The target is a STAS domain-containing protein from Oceanospirillales.

Target sequence: MNTVEVTAPGKIALKGAVDVDTAAELEVAGMALIDSQVSPLWEVDLSAVTRADSAALALLLSWMRDAGNKQIGLTFTGFPDELMALAGVCGVDSLLPMA

Starting nanobody, numbered sequentially rather than by an antibody scheme: QVQLQESGGGLVQAGGSLRLSCAASGTISGDNAMGWYRQAPGKEREFVATINRGGSTKYADSVKGRFTISRDNAKNTVYLQMNSLKPEDTAVYYCAVIFLGIHPEQYWGQGTQVTVSS

Backbone model:
Amino acid sequence: MNTVEVTAPGKIALKGAVDVDTAAELEVAGMALIDSQVSPLWEVDLSAVTRADSAALALLLSWMRDAGNKQIGLTFTGFPDELMALAGVCGVDSLLPMA
Amino acid sequence: QVQLQESGGGLVQAGGSLRLSCAASGTISGDNAMGWYRQAPGKEREFVATINRGGSTKYADSVKGRFTISRDNAKNTVYLQMNSLKPEDTAVYYCAVIFLGIHPEQYWGQGTQVTVSS
């Protein structure tokens, strides 16, 4: 099962499989949590992501674009090795704010 | 690195107006937003308004139409014009600067008290 949920003020966790089948719903759900505006800066914990493909990267970049338009900052933590490697191959690792 | 000083708070009767100011000292460069949050006794801090360097604004639903945020980029100062104040607006108002991009950071002021009496 995959979810996105608030774990602490200004922190959300993305859990489970993040891929072409799940990313669209997860993107909407996560942005709604960030847009609740309890914090101007959010940490997104990825350590519980079990599978990821290029749709996962697209989701992260979409969150960055949407949050930036709302004047909300994001950082990402806990990158799984698979996702970090994919970000490197796709040339987007320098675009992601990593803590 | 960035220090924020709020001013303009105080006691006002319902229906009145206040203008808050927040001046930042230090360097504010790059993609950023300045804004206001507030916290009433016994409640969680809540968003009030933000404005980016380009002038794009966001407001909480509870203050739309009554509060106006503006900023002077040359002075690194953000303002909150608060009209038609209600007792429920009573709170400590905090100024914040949020740096966006690959090294996001946030800085907060010490807060200024706004008290709206009936």
């Amino acid at each position: 099962m995959n979810t996105v949920e608030v774990t602490a003020p200004g922190k959300i966790a993305l859990k489970g499989a993040v891929d072409v089948d799940t990313a669209a719903e997860l993107e909407v759900a996560g942005m709604a949590l960030i847009d609740s505006q309890v914090s101007p800066l959010w940490e997104v914990d990825l350590s519980a992501v079990t599978r990821a493909d290029s749709a996962a990267l697209a989701l992260l970049l979409s969150w960055m674009r949407d949050a930036g338009n709302k004047q909300i900052g994001l950082t990402f933590t806990g990158f799984p090795d698979e996702l970090m490697a994919l970000a490197g191959v796709c040339g987007v690792d320098s675009l992601l704010p990593m803590a | 690195q960035v220090q924020l000083q709020e001013s303009g708070g105080g006691l006002v009767q319902a229906g009145g107006s206040l203008r808050l100011s927040c001046a930042a000292s230090g360097t504010i460069s790059g993609d950023n937003a300045m804004g206001w949050y507030r916290q009433a006794p016994g409640k969680e801090r809540e968003f009030v308004a933000t404005i980016n360097r380009g002038g794009s604004t966001k407001y909480a639903d509870s203050v739309k139409g009554r509060f106006t945020i503006s900023r002077d980029n040359a002075k690194n100062t953000v303002y909150l014009q608060m009209n038609s104040l209600k007792p429920e607006d009573t709170a400590v108002y905090y100024c914040a600067v949020i740096f966006l991009g690959i090294h996001p950071e946030q800085y907060w002021g010490q807060g200024t008290q706004v008290t709206v009496s009936s």

All structures and effects described here are predictions from a model, and none has been checked by experiment.

The first mutant carries A33F in CDR1, where the binder's Ala33 touches only target Gln71. The mutation is computed to be favorable, and this mutant becomes the parent, the design on which further mutations are made. Phe33 reaches target Pro40 and Ile72 as well as Gln71, probably because its ring covers surface that a methyl group cannot. In CDR3, Leu100 loses its contacts with target Gln71 and Ile72, while Ile102 and His103 gain hydrogen bonds to the backbone of target Met98.

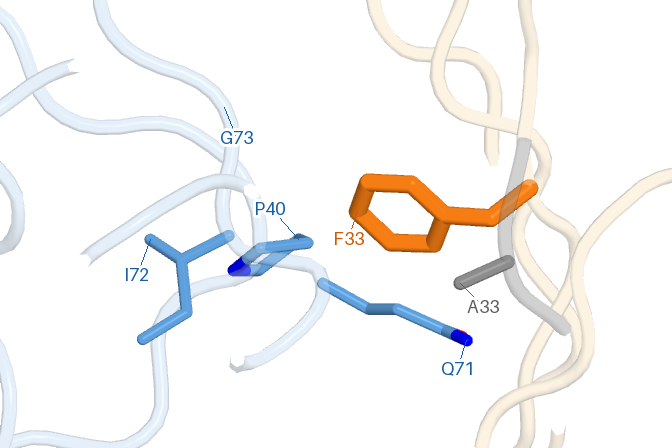
A33F, with the old side chain in gray, the new one in orange, and target Pro40, Gln71, Ile72 and Gly73 in blue. The close-ups each come from a single predicted structure, whose polar contacts are dashed; some don't hold up in repeat predictions, and the text doesn't count them.

I98W replaces a CDR3 isoleucine that rests against target Pro40. The predicted effect is negative, and the parent is kept. Trp98 meets target Leu41, Gly73 and Leu74, with the nanobody in a different pose, which suggests that the indole is too large for the original arrangement.

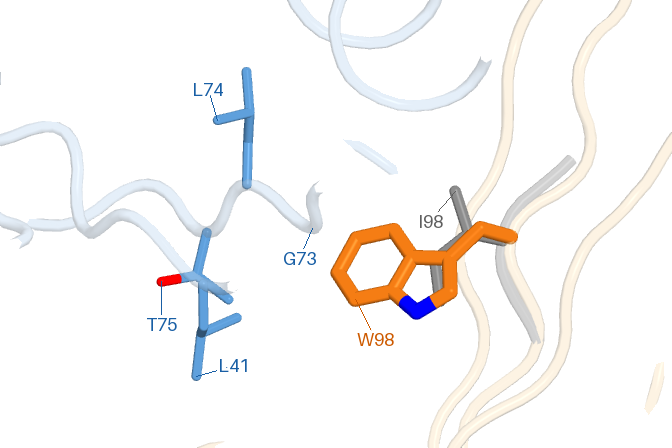
I98W near target Leu41, Gly73, Leu74 and Thr75, with the parent laid onto the new pose.

In CDR2, Lys58 hydrogen-bonds to the backbone of target Asn69 and lies against Lys70 and Gln71. K58M is computed to be strongly unfavorable, so lysine stays. Of these contacts, methionine keeps only Gln71, and the binder's Ile51 and His103 also lose hydrogen bonds, although Asn52 gains one. The likely cause is removal of the amino group, which can donate a hydrogen bond to a backbone carbonyl.

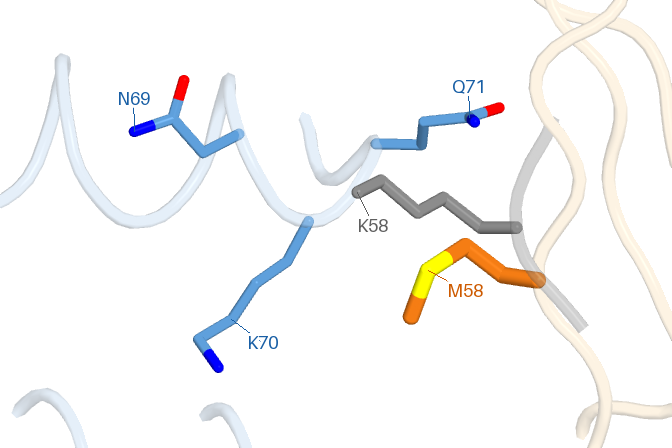
K58M beside target Asn69, Lys70 and Gln71.

S56N alters a CDR2 serine whose backbone hydrogen-bonds to target Gln71. The predicted effect is neutral, and the mutation is not carried forward. Asn56 makes the same bond, as is reasonable for a main-chain interaction.

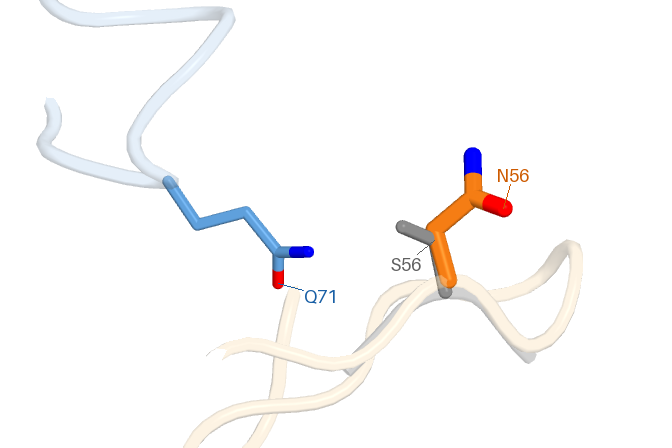
S56N beside target Gln71.

The next mutant combines R53Q+I102Q+Q106L. Arg53 in CDR2 has no persistent target contact; in CDR3, Ile102 pairs backbone to backbone with target Met98, and Gln106 touches target Leu41. Together the mutations are computed to be favorable, giving a new parent. Gln53 still lacks a stable partner, Gln102 keeps the backbone bond, and Leu106 covers target Pro40 and Leu41, while Phe33 slips off Pro40. Leucine plausibly suits this nonpolar patch, but this mutant alone cannot apportion the credit.

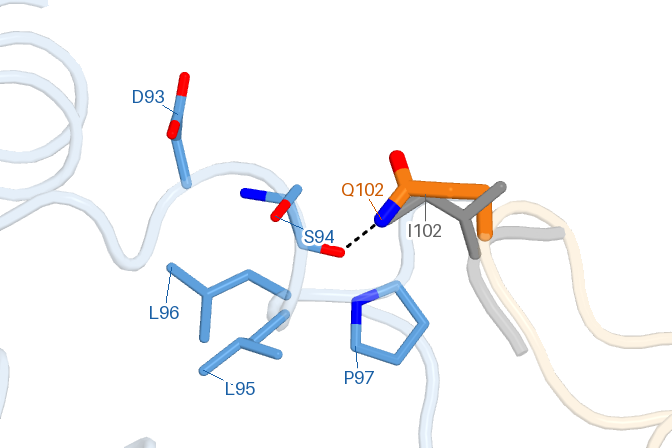
I102Q near the target segment from Asp93 to Pro97.

Q102I reverses one of those mutations, at the residue bonded to the backbone of target Met98. The predicted effect is strongly negative, so Gln102 is retained. Isoleucine preserves the bond; in the framework, Phe47 gains a contact with target Gln37, and Tyr37 loses one with target Val38. Glutamine thus matters in this parent, although the contacts do not clearly explain why.

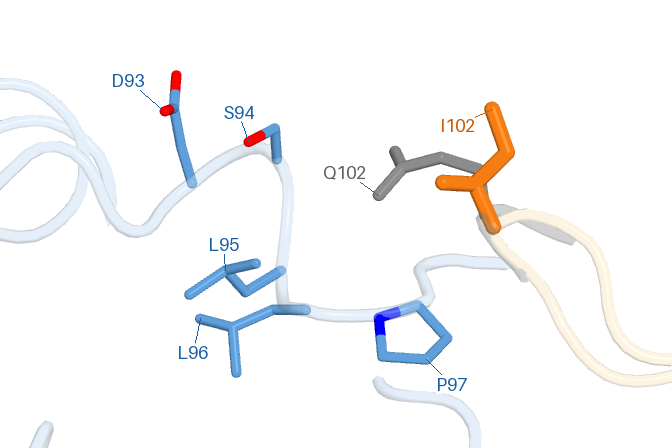
Q102I near target residues Asp93 to Pro97.

Gly101 in CDR3 only grazes target Pro97. Its replacement, G101I, is computed to be highly unfavorable and is discarded. Ile101 makes equally marginal contact, so the cause may lie within the loop, where glycine permits backbone angles that a branched residue resists.

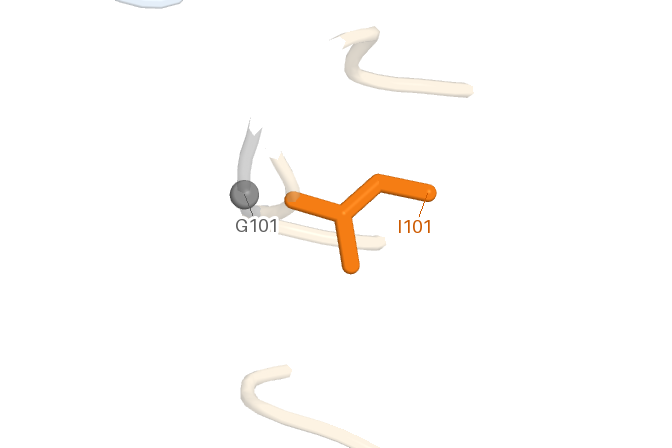
G101I, with no target residue close enough to be drawn.

T50D places a carboxylate in CDR2, where Thr50 both touches and hydrogen-bonds to target Gln71. The predicted effect is strongly negative, and the parent stands. The mutant cannot be placed reliably on the target, so its contacts are unknown. One possibility is that partly burying a charge costs more than a hydrogen bond could repay.

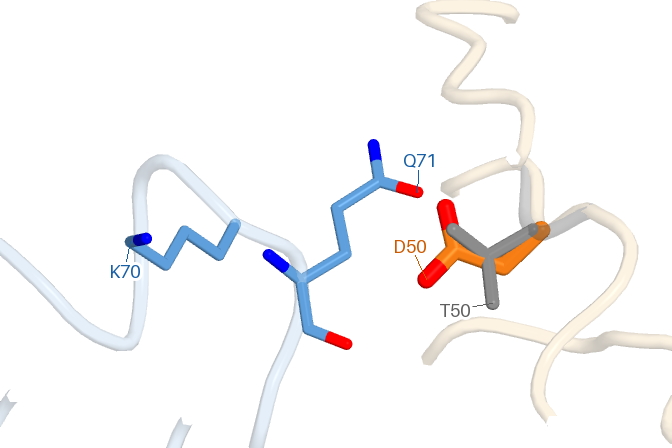
T50D laid onto the parent's pose, near target Lys70 and Gln71.

F33Y adds a hydroxyl to the ring that lies against target Gln71 and Ile72. The computed result is essentially unchanged, and Phe33 remains. Tyr33 touches the same two residues, suggesting that the shared aromatic ring does the work.

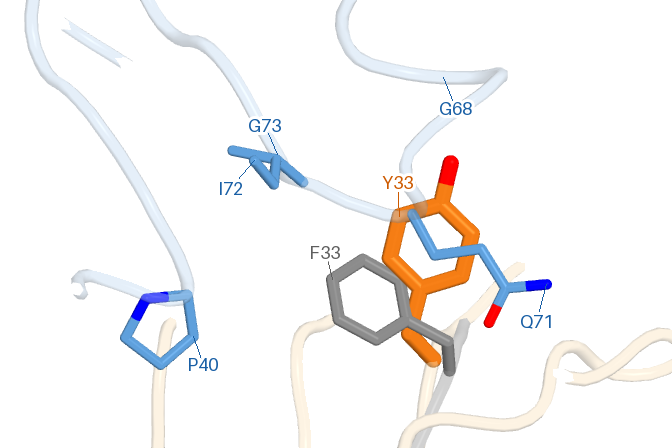
F33Y among target Pro40, Gln71, Ile72 and their neighbors.

At the same position, F33K exchanges the ring contacting target Gln71 and Ile72 for a flexible, charged chain. This mutation is computed to be very unfavorable and is dropped. No dependable pose emerges. Lysine presumably lacks the flat packing surface that phenylalanine and tyrosine provide.

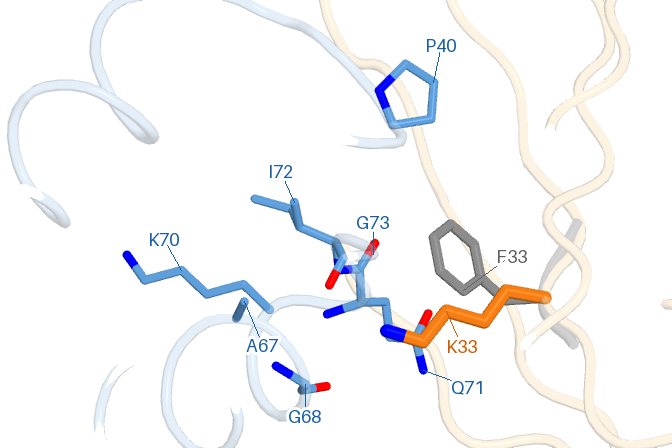
F33K laid onto the parent's pose, near target Pro40, Lys70, Gln71 and Ile72.

T50Q+I51R+I98V changes two CDR2 residues that hydrogen-bond to target Gln71, Ile51 through its backbone, along with the CDR3 residue resting on target Pro40. The combined predicted effect is strongly negative, leaving the parent in place. Gln50 bonds to both the side chain and backbone of Gln71, but the binder's backbone bonds from positions 51 and 56 disappear. Val98 touches target Pro40 and Leu41, and Phe33 regains Pro40. A disturbed CDR2 is a plausible cause, though no mutation is isolated here.

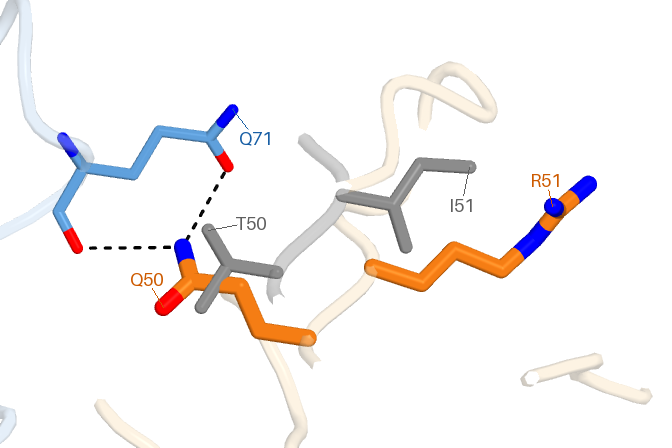
T50Q+I51R beside target Gln71.

I98V alone shortens the side chain on target Pro40 by one carbon. It is computed to be favorable, and the mutant becomes the parent. Val98 contacts both Pro40 and Leu41, and the binder's Phe33 again reaches Pro40. Taken with the tryptophan result, this suggests that a compact side chain lets the surfaces settle together. It also points to T50Q, I51R or both as the liability in the preceding mutant.

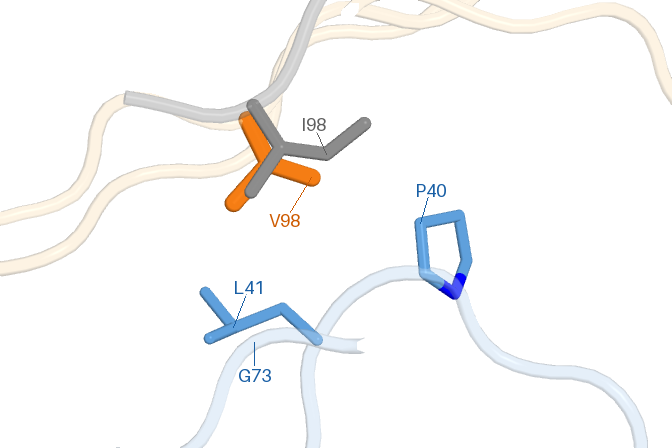
I98V beside target Pro40, Leu41 and Gly73.

I51Q puts a polar side chain on a CDR2 residue whose backbone bonds to target Gln71. The predicted effect is negligible, and Ile51 is kept. Gln51 retains the bond, which may be why the exchange is tolerated.

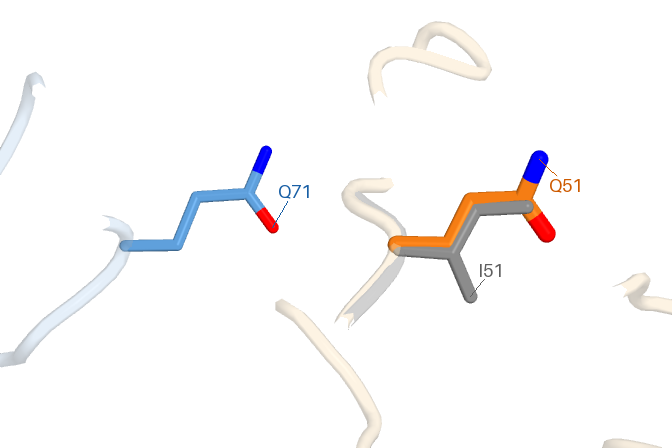
I51Q beside target Gln71.

F33A removes the ring that now spans target Pro40, Gln71 and Ile72. The reversion is computed to be strongly unfavorable and is not adopted. Ala33 touches only Gln71. In addition, the binder's Lys58 loses its hold on target Asn69 and Gln71, and Gln102 loses its bond to target Met98. The ring therefore seems to support contacts well beyond its own.

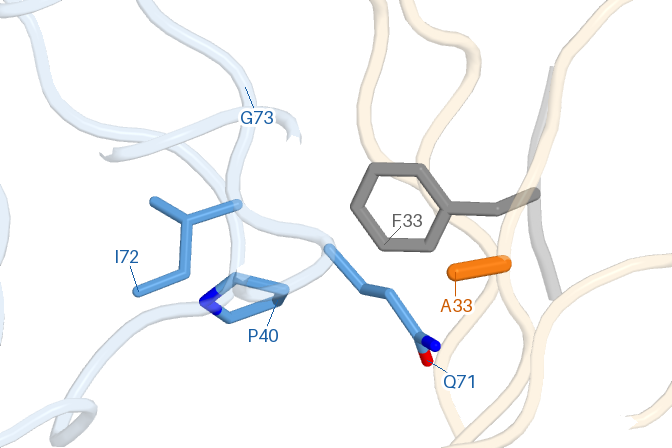
F33A beside target Pro40, Gln71, Ile72 and Gly73.

K58M+V98I+Q102I alters three binder sites: Lys58 at target Asn69 and Gln71, Val98 at target Pro40 and Leu41, and Gln102 at target Met98. A large negative effect is predicted, and the parent is unchanged. Met58 touches target Lys70 and Gln71 without bonding to Asn69. Ile98 loses Leu41, Phe33 loses Pro40, and Ile102 keeps the backbone bond. Each incoming residue fares worse in an earlier single comparison, so all three may contribute.

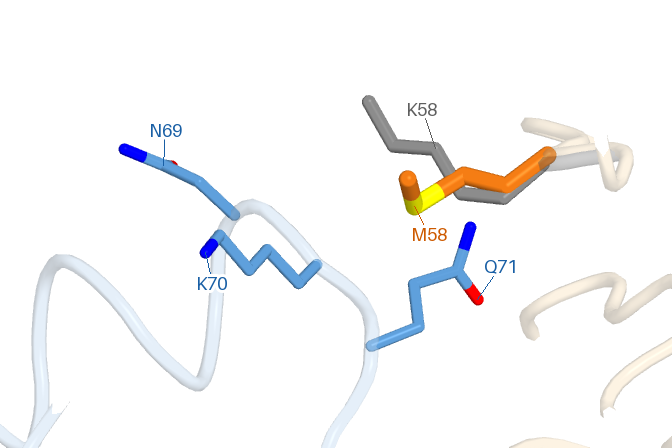
K58M from the triple mutant, beside target Asn69, Lys70 and Gln71.

F33Y+S56F+G101P changes one residue in each CDR. In the parent, Phe33 covers target Pro40, Gln71 and Ile72, the Ser56 backbone bonds to Gln71, and Gly101 brushes target Pro97. The combination is computed to be highly unfavorable and is set aside. It yields no trustworthy pose from which to read contacts. Because F33Y alone is neutral in an earlier parent, suspicion falls on the bulk of Phe56 or the rigidity of Pro101.

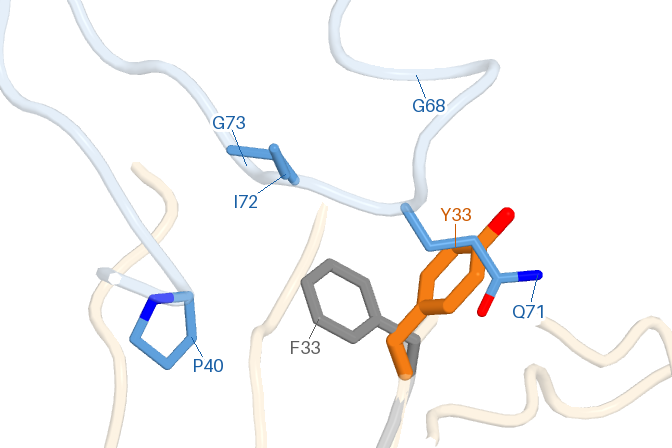
F33Y from the triple mutant, laid onto the parent's pose near target Pro40, Gln71 and Ile72.

The best design overall is A33F+R53Q+I98V+I102Q+Q106L. It is computed to be far more favorable than the starting nanobody, and its interface is modelled with confidence.

Final sequence: QVQLQESGGGLVQAGGSLRLSCAASGTISGDNFMGWYRQAPGKEREFVATINQGGSTKYADSVKGRFTISRDNAKNTVYLQMNSLKPEDTAVYYCAVVFLGQHPELYWGQGTQVTVSS

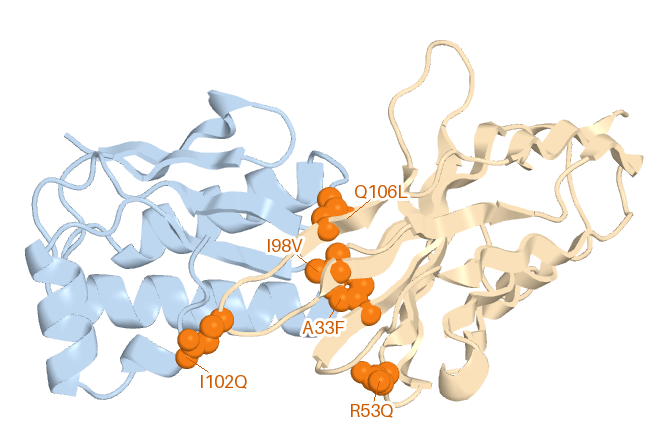
The final complex, with the target in pale blue, the binder in pale orange and the side chains that differ from the start as orange spheres.

Against this target, the predictions favor a binder that surrounds target Gln71 with hydrogen bonds and covers target Pro40 and Leu41 with nonpolar side chains. An aromatic residue at binder position 33 links these two sites in the final model, and tyrosine does about as well as phenylalanine where compared alone. Around Gln71, the favored arrangement has Thr50, backbone bonds from positions 51 and 56, which tolerate glutamine and asparagine respectively, and Lys58 reaching the backbone of target Asn69.

On the nonpolar patch, the predictions prefer a compact valine at binder position 98, accompanied by Tyr37, Pro104, Leu106 and Trp108, whose individual contributions are not isolated. They also favor Gly101 and Gln102 in the stretch of CDR3 where Gln102 and His103 bond to the backbone of target Met98. They disfavor alanine or lysine at binder position 33, aspartate at 50, methionine at 58, tryptophan at 98, and isoleucine at 101 or 102.